# Fitting a helical minibinder to a DUF1905 protein

The target is a DUF1905 domain-containing protein from the bacterium Ornithinimicrobium, and the sequence used here may be just one domain of it. The binding site is rich in aromatic side chains, spread over several strands and the loops beside them.

Target sequence: MRGPDTDADFIPDLAFVAEVVEWRGPAPFYFVVAPPEESEWLTGIMRDVTYGWGMIPVMGRVGRTDFTTSLWPRKGTWWVPLKDAVRRAEGIDLGDVIGVELSVQPASGHQRP

The starting design is a helical minibinder of 71 residues: QSLREFVEEVSFIIGTMVGPDAAKDFIRELNRRAAEAERRGPEAEARVRREIEERLRRRYPEALEWYRRQQ

The predicted pose of the binder on its target:
């Protein structure tokens, strides 16, 4: 059981487990990819929550670490960036299967740390 | 290869280069232009594709080069 035993203001819209993957473009970047059902849900709400095409602003929680980011659409799925600070705080390595909670934020810059 | 797919992939590449927050306004504008072109049809898509490639060449030439190598 992870994340839900705190009394923080975080209220997840989605919770799932996923494997940490690396994408190697000009530089390597680490992600988890939302599973098919969660990706379909995100696609269905995308027009209501994104500011412009292409990204969904979220607050995320992995383990005990909260973070903010934007979800990236790719080939029908939604990719969750795992920045270095989050990975170091939780001891996350490539290939780990982790639990992720996401709270979709309103468009127009209402994202908080 | 649709305009939406092009913009999606180059936006992904740019985000990995500079971080998604640093390029957010640029990526948002590309996506806005792509959505407008889709509403207008294939000729508009072709013109907007060329305009976006020119903007990429000026601002993020490495991302455009990377995208082209993936073809």
């Amino acid at each position: 059981m992870r994340g839900p035993d705190t009394d923080a203001d975080f209220i997840p819209d989605l919770a799932f487990v996923a494997e940490v993957v690396e994408w190697r473009g000009p530089a390597p970047f680490y992600f988890v990819v939302a599973p098919p059902e969660e990706s379909e849900w995100l696609t269905g709400i995308m027009r209501d929550v994104t500011y412009g095409w292409g990204m969904i602003p979220v607050m995320g929680r992995v383990g005990r670490t909260d973070f903010t980011t934007s979800l990236w659409p790719r080939k029908g799925t939604w990719w969750v960036p795992l920045k270095d600070a989050v990975r170091r705080a939780e001891g996350i390595d490539l290939g780990d299967v982790i639990g992720v909670e996401l709270s979709v934020q309103p468009a127009s810059g209402h994202q908080r740390p | 290869q649709s305009l939406r797919e092009f913009v999606e992939e180059v936006s992904f590449i740019i985000g990995t280069m500079v971080g998604p927050d640093a390029a957010k306004d640029f990526i948002r504008e590309l996506n806005r232009r792509a959505a407008e072109a889709e509403r207008r049809g294939p000729e508009a898509e072709a013109r907007v594709r060329r305009e976006i490639e020119e903007r990429l060449r000026r601002r993020y030439p490495e991302a455009l080069e990377w995208y082209r190598r993936q073809q």

On the target, the strands contribute Trp23, Arg24, Phe29, Ser70, Trp72, Arg74 and Trp79, while the loops supply Gly25, Pro26, Tyr51, Trp53, Met55 and Ser108. The binder starts with helix 1 lying across the strands, helix 2 reaching toward the Trp53 loop, and helix 4 touching Gly25 and Pro26.

All structures and effects on binding described here come from a computer model, with none measured in the lab. Each variant is built on the best design so far, called the reference, and ranked against it. Changes always refer to the binder.

## Helix 1 and its neighbors

The first variant combines E8R in helix 1 with I27K in helix 2, and it ranks far lower than the starting design. In the reference, the binder's Glu8 rests against the target's Pro73, and Ile27 only grazes the target's Met55. With both changes, the model cannot place the binder reliably. An arginine near the target's Arg74 and Lys75 could be repelled, and a lysine may be a poor substitute for a hydrophobic helix residue, but the two effects cannot be separated.

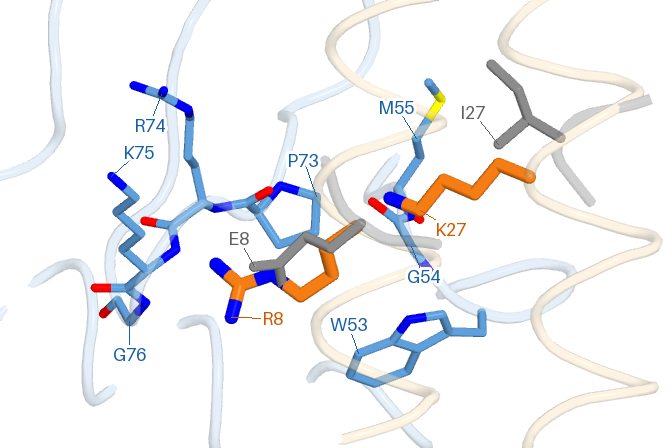
E8R and I27K laid onto the earlier pose near the target's Trp53, Met55, Pro73 and Arg74, with old side chains in gray, new ones in orange and target residues in blue. Throughout, dashed lines are the polar contacts of just the one model drawn; the text goes by what most predictions agree on, which may be fewer bonds.

R4I, near the start of helix 1, leaves the ranking essentially unchanged. Arg4 lies against the target's Trp53, whereas the shorter isoleucine finds no lasting partner. That contact seems to contribute little, and the starting design remains the reference.

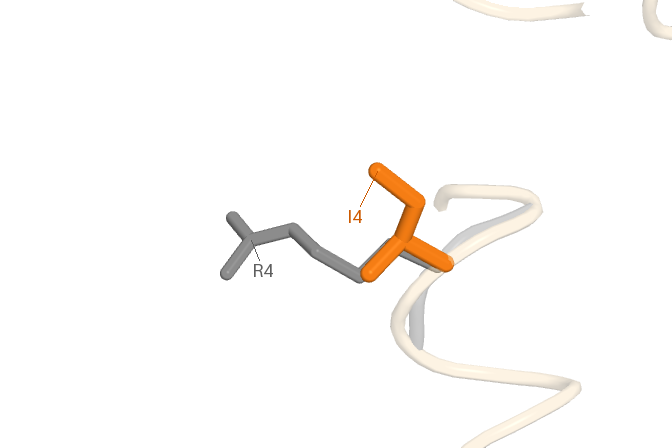
R4I with the old binder laid onto the new pose, where no target residue is near enough to be drawn.

Pairing F12D in helix 1 with W66I in helix 4 brings a large predicted loss. The binder's Phe12 nestles among the target's Trp23, Phe31, Trp72, Arg74 and Trp79, while its Trp66 covers Gly25 and Pro26. The variant has no dependable binding mode. Putting a charged aspartate into an aromatic pocket is probably costly, although losing the broad tryptophan ring could matter too.

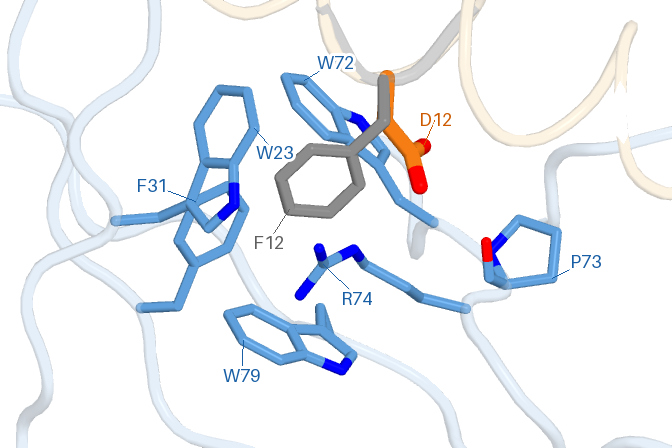
F12D laid onto the earlier pose, among the target's Trp23, Phe31, Trp72, Arg74 and Trp79.

## Helix 2 at Tyr51

G19D, in the loop after helix 1, and D21Y, early in helix 2, together rank higher. Neither original residue holds a steady contact with the target, and Asp19 makes none either. Tyr21, however, settles against the target's Tyr51 and forms a backbone hydrogen bond with it. The binder's Lys24 now also leans on Tyr51, and Arg28 hydrogen-bonds to that residue's backbone. Over in helix 1, Phe12 trades the target's Phe31 for Phe29.

The new contacts suggest that the tyrosine helps anchor helix 2, though Asp19 could contribute by shaping the turn. Both changes enter the reference.

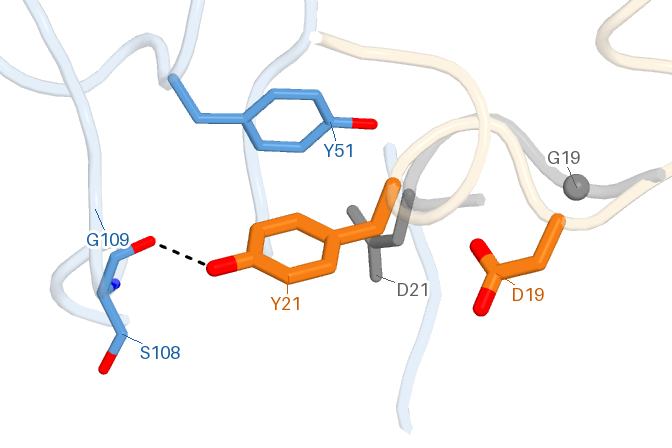
D21Y and G19D with the old binder laid onto the new pose, alongside the target's Tyr51, Ser108 and Gly109.

Removing that tyrosine's hydroxyl group with Y21F gives a predicted loss. Phe21 keeps both the ring contact and the backbone hydrogen bond with the target's Tyr51, yet the binder's Arg28 slips off Trp53. The local contacts do not explain the drop. A polar tip may simply suit this edge of the site better, and Tyr21 stays.

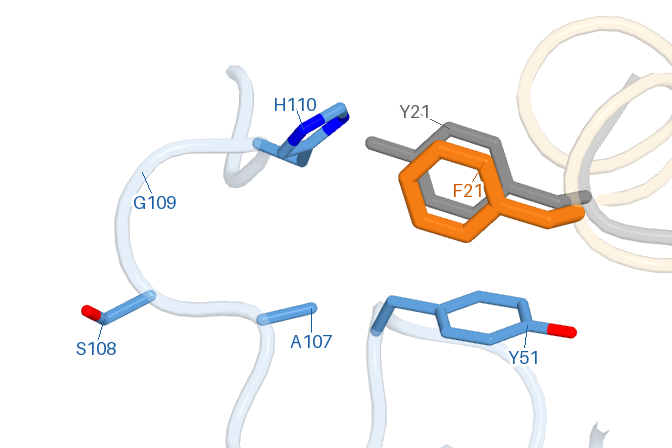
Y21F beside the target's Tyr51 and the stretch from Ala107 to His110.

## The aromatic pocket, Arg74 and the Trp53 loop

A variant carrying E9L and F12M, both in helix 1, falls far below the reference. Glu9 normally forms a salt bridge with the target's Arg74, and Phe12 fills the pocket lined by Trp23, Phe29, Trp72, Arg74 and Trp79. After the changes, the binder's position is too uncertain to assign contacts. Leucine cannot pair with a charge, and methionine, though hydrophobic, lacks a flat ring, so either could be responsible.

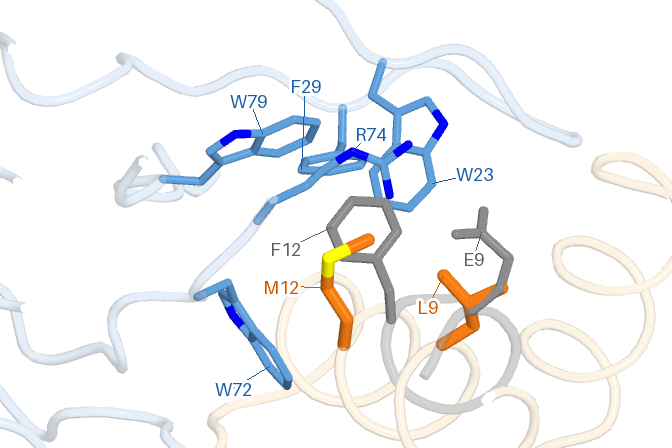
F12M and E9L with the target's Trp23, Phe29, Trp72, Arg74 and Trp79.

In helix 2, K24Y with N31L also produces a large predicted loss. The reference sets Lys24 against the target's Tyr51 and Asn31 against Trp53, but the variant yields no trustworthy complex. Lysine can lay its flexible chain along an aromatic ring while keeping its charge in water, a fit that a rigid tyrosine may not reproduce. The leucine's share of the loss is unknown.

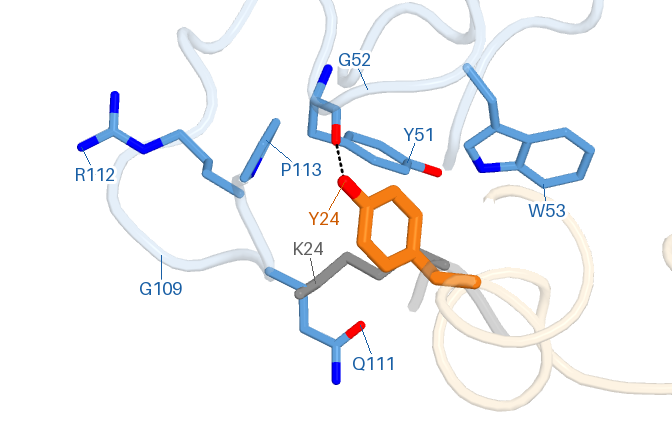
K24Y near the target's Tyr51, Gly52 and Trp53, with Gly109 and Gln111 to Pro113 also drawn.

R28F and N31I, on the same face of helix 2, rank far lower as well. Arg28 donates a hydrogen bond to the backbone of the target's Tyr51, and both it and Asn31 lie against Trp53. The model finds no convincing placement for the variant. Phenylalanine cannot supply that side-chain hydrogen bond, which may be part of the reason, though the isoleucine could also interfere.

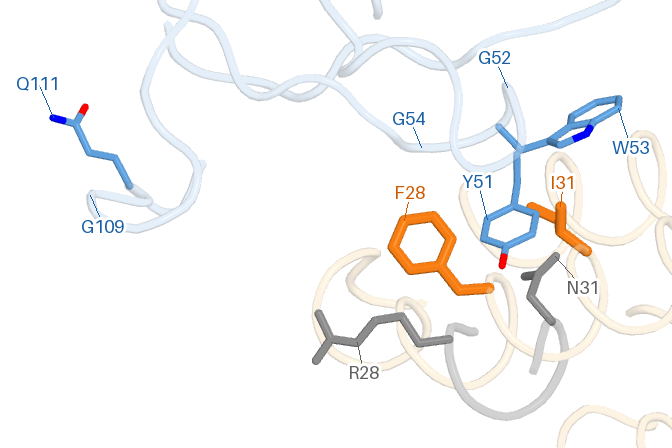
R28F and N31I beside the target's loop from Tyr51 to Gly54, with Gly109 and Gln111.

On its own, E9I causes a large predicted loss. Isoleucine removes the negative charge that pairs with the target's Arg74, and the binder no longer docks in a well-defined way. Because nothing else changes, this result singles out position 9. The salt bridge probably helps fix helix 1 in place, and losing it could also account for the earlier result with E9L.

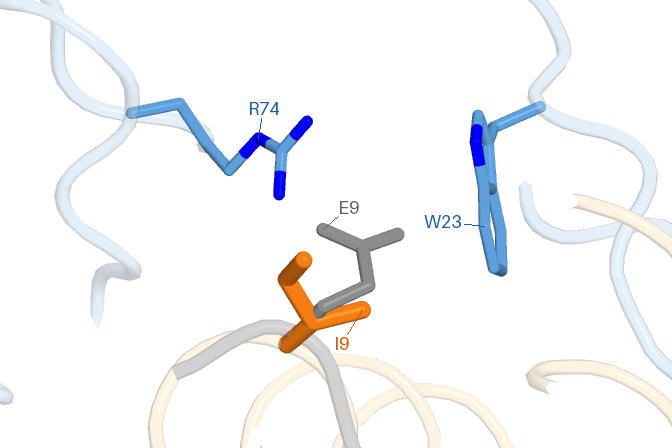
E9I next to the target's Trp23 and Arg74.

## Around Trp72

S11T in helix 1 and P20V at the start of helix 2 deliver a predicted gain. Ser11 only brushes the target's Trp72, whereas Thr11, with an extra methyl group, fits against both Trp53 and Trp72. Val20 keeps the contacts that proline made with Met55 and Trp72. Elsewhere, the binder's Ile13 loses touch with Trp23.

A little more nonpolar surface between the target's tryptophans is a plausible explanation, but valine also alters the start of its helix, so the credit belongs to the pair. Both are carried forward.

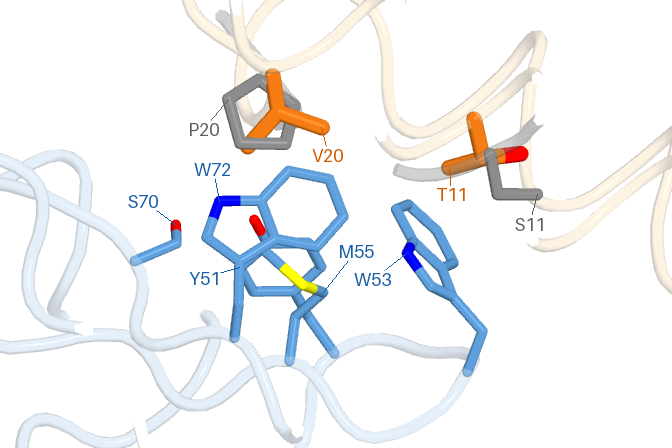
P20V and S11T with the target's Tyr51, Trp53, Met55, Ser70 and Trp72.

With G15L and T16I, adjacent in helix 1, the design drops far down the ranking. Gly15 makes only glancing contact with the target's Phe29 and Trp72, and Thr16 sits against Trp23 and Phe29. No reliable pose emerges for the variant. The helix may pass too close to these rings to accept bigger side chains, though the result does not show which position objects.

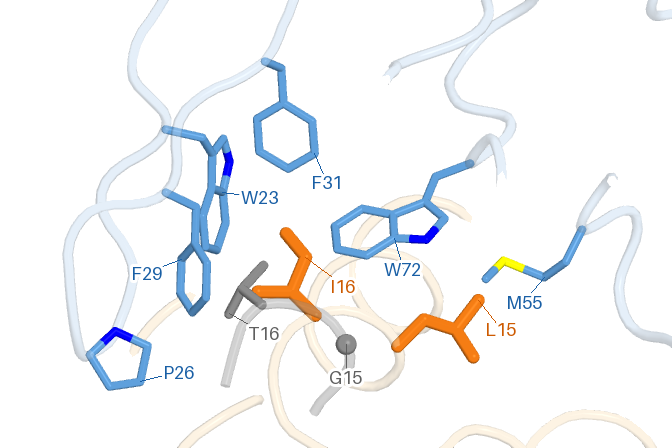
T16I and G15L among the target's Trp23, Pro26, Phe29, Phe31, Met55 and Trp72.

## The Pro26 loop

E62V, in helix 4, ranks higher than the reference. Glu62 has no consistent contact with the target, while valine reaches Pro26, which the binder's Met17 and Trp66 already touch. A proline ring offers a small nonpolar surface and no charge for glutamate to pair with, so a compact hydrophobic residue is likely the better match. Val62 joins the reference.

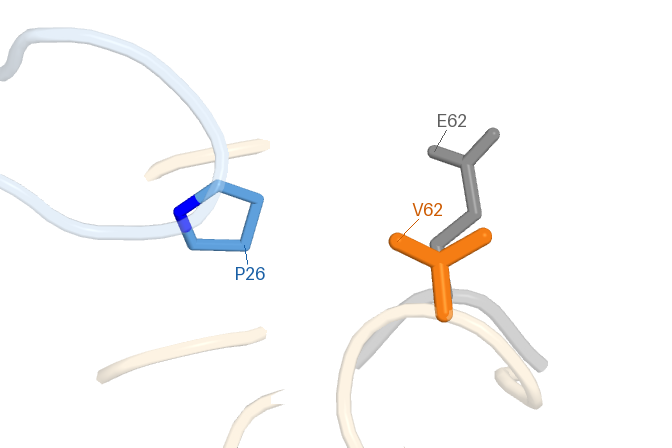
E62V beside the target's Pro26.

At the end of helix 1, M17Y results in a large predicted loss. Tyrosine touches the target's Pro26 just as methionine does, but contacts disappear elsewhere: the binder's Thr11 leaves Trp72, Lys24 leaves Tyr51, and Arg28 leaves Trp53. The bulkier, stiffer ring may nudge the binder enough to loosen the other side of the interface.

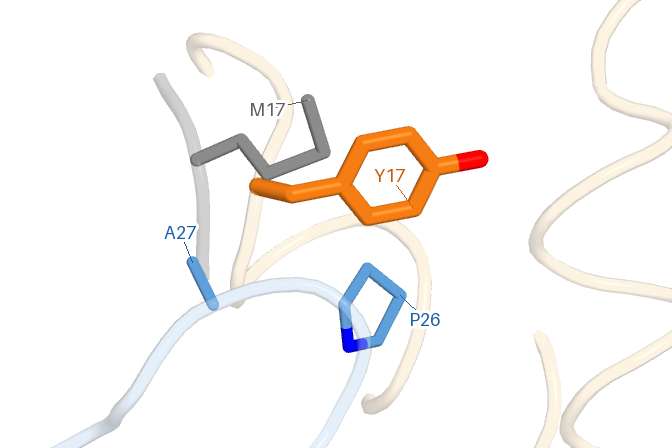
M17Y against the target's Pro26 and Ala27.

## Along Trp53 and Trp72

Shortening helix 2 side chains with I27V and N31S ranks far lower. In the current reference, Ile27 rests on the target's Trp53 and Asn31 just skims it. Val27 and Ser31 both contact that ring, but the binder's Lys24 and Arg28 no longer do. Trp53 may need the original combination of side chains to sit well along the helix.

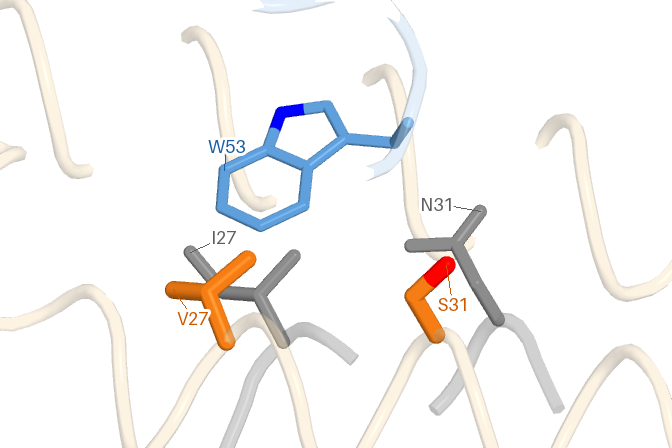
I27V and N31S around the target's Trp53.

A large predicted loss follows from E9S in helix 1 with V20S in helix 2. Glu9's salt bridge to the target's Arg74 and Val20's contact with Trp72 both vanish, and neither serine finds a stable partner. The binder shifts: Thr11 loses Trp53 and Trp72, and Phe12 moves from Phe29 back to Phe31. Its Arg4 and Glu8 regain their early contacts with Trp53 and Pro73, without making up the difference. The result fits a need for glutamate at position 9, although the smaller, polar residue at 20 may add to the loss.

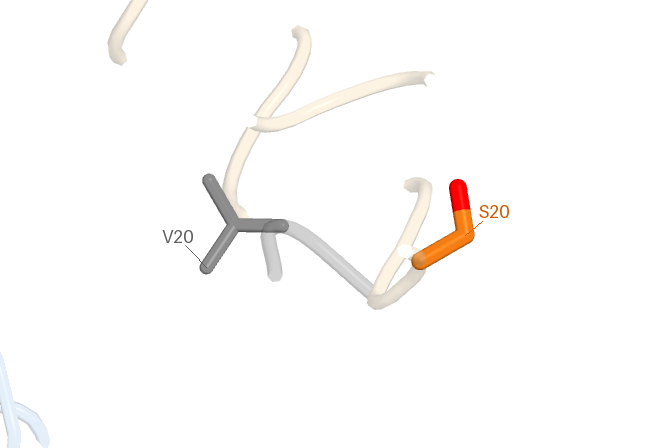
V20S with the old binder laid onto the new pose, and no target residue close enough to appear.

G15N in helix 1 and N31M in helix 2 land far below the reference. Both new side chains turn a faint touch into a fuller contact, Asn15 with the target's Trp72 and Met31 with Trp53. Meanwhile, the binder's Thr11 loses both of those rings. As with G15L, a side chain at position 15 may hold the helix away from the surface, but neither variant tests that position alone.

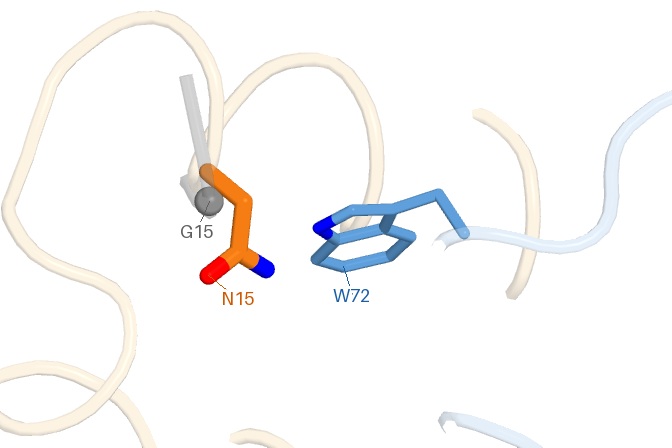
G15N next to the target's Trp72.

## The interface as a whole

The best design overall is the reference established by E62V, carrying S11T, G19D, P20V, D21Y and E62V. It ranks far higher than the starting design, and the model is confident in its predicted interface.

Final sequence: QSLREFVEEVTFIIGTMVDVYAAKDFIRELNRRAAEAERRGPEAEARVRREIEERLRRRYPVALEWYRRQQ

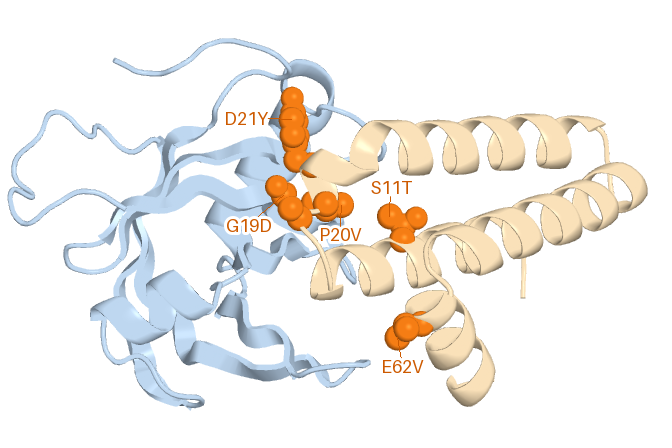
The whole final complex, with the target in pale blue, the binder in pale orange and side chains that differ from the start as orange spheres.

The predictions favor a binder whose helix 1 carries a glutamate at position 9 to pair with the target's Arg74 and a phenylalanine at 12 to fill the aromatic pocket. Small residues surround that ring: Thr11 against the target's Trp53 and Trp72, Gly15 where space looks tight, and Thr16 against Trp23 and Phe29.

In helix 2, the favored arrangement puts Val20 on the target's Trp72 and Tyr21, hydroxyl included, on Tyr51. Lys24, Ile27 and Arg28 line Trp53, with the arginine also bonding to Tyr51's backbone. The target's Pro26 is best served by nonpolar cover from Ile13, Met17, Val62 and Trp66.

The clearest things to avoid, according to the predictions, are removing the charge at position 9, placing a tyrosine at 17 and trimming Tyr21 to phenylalanine. Enlarging Gly15 or replacing Phe12, Ile27 or Asn31 also looks risky, though those changes were only tested in pairs.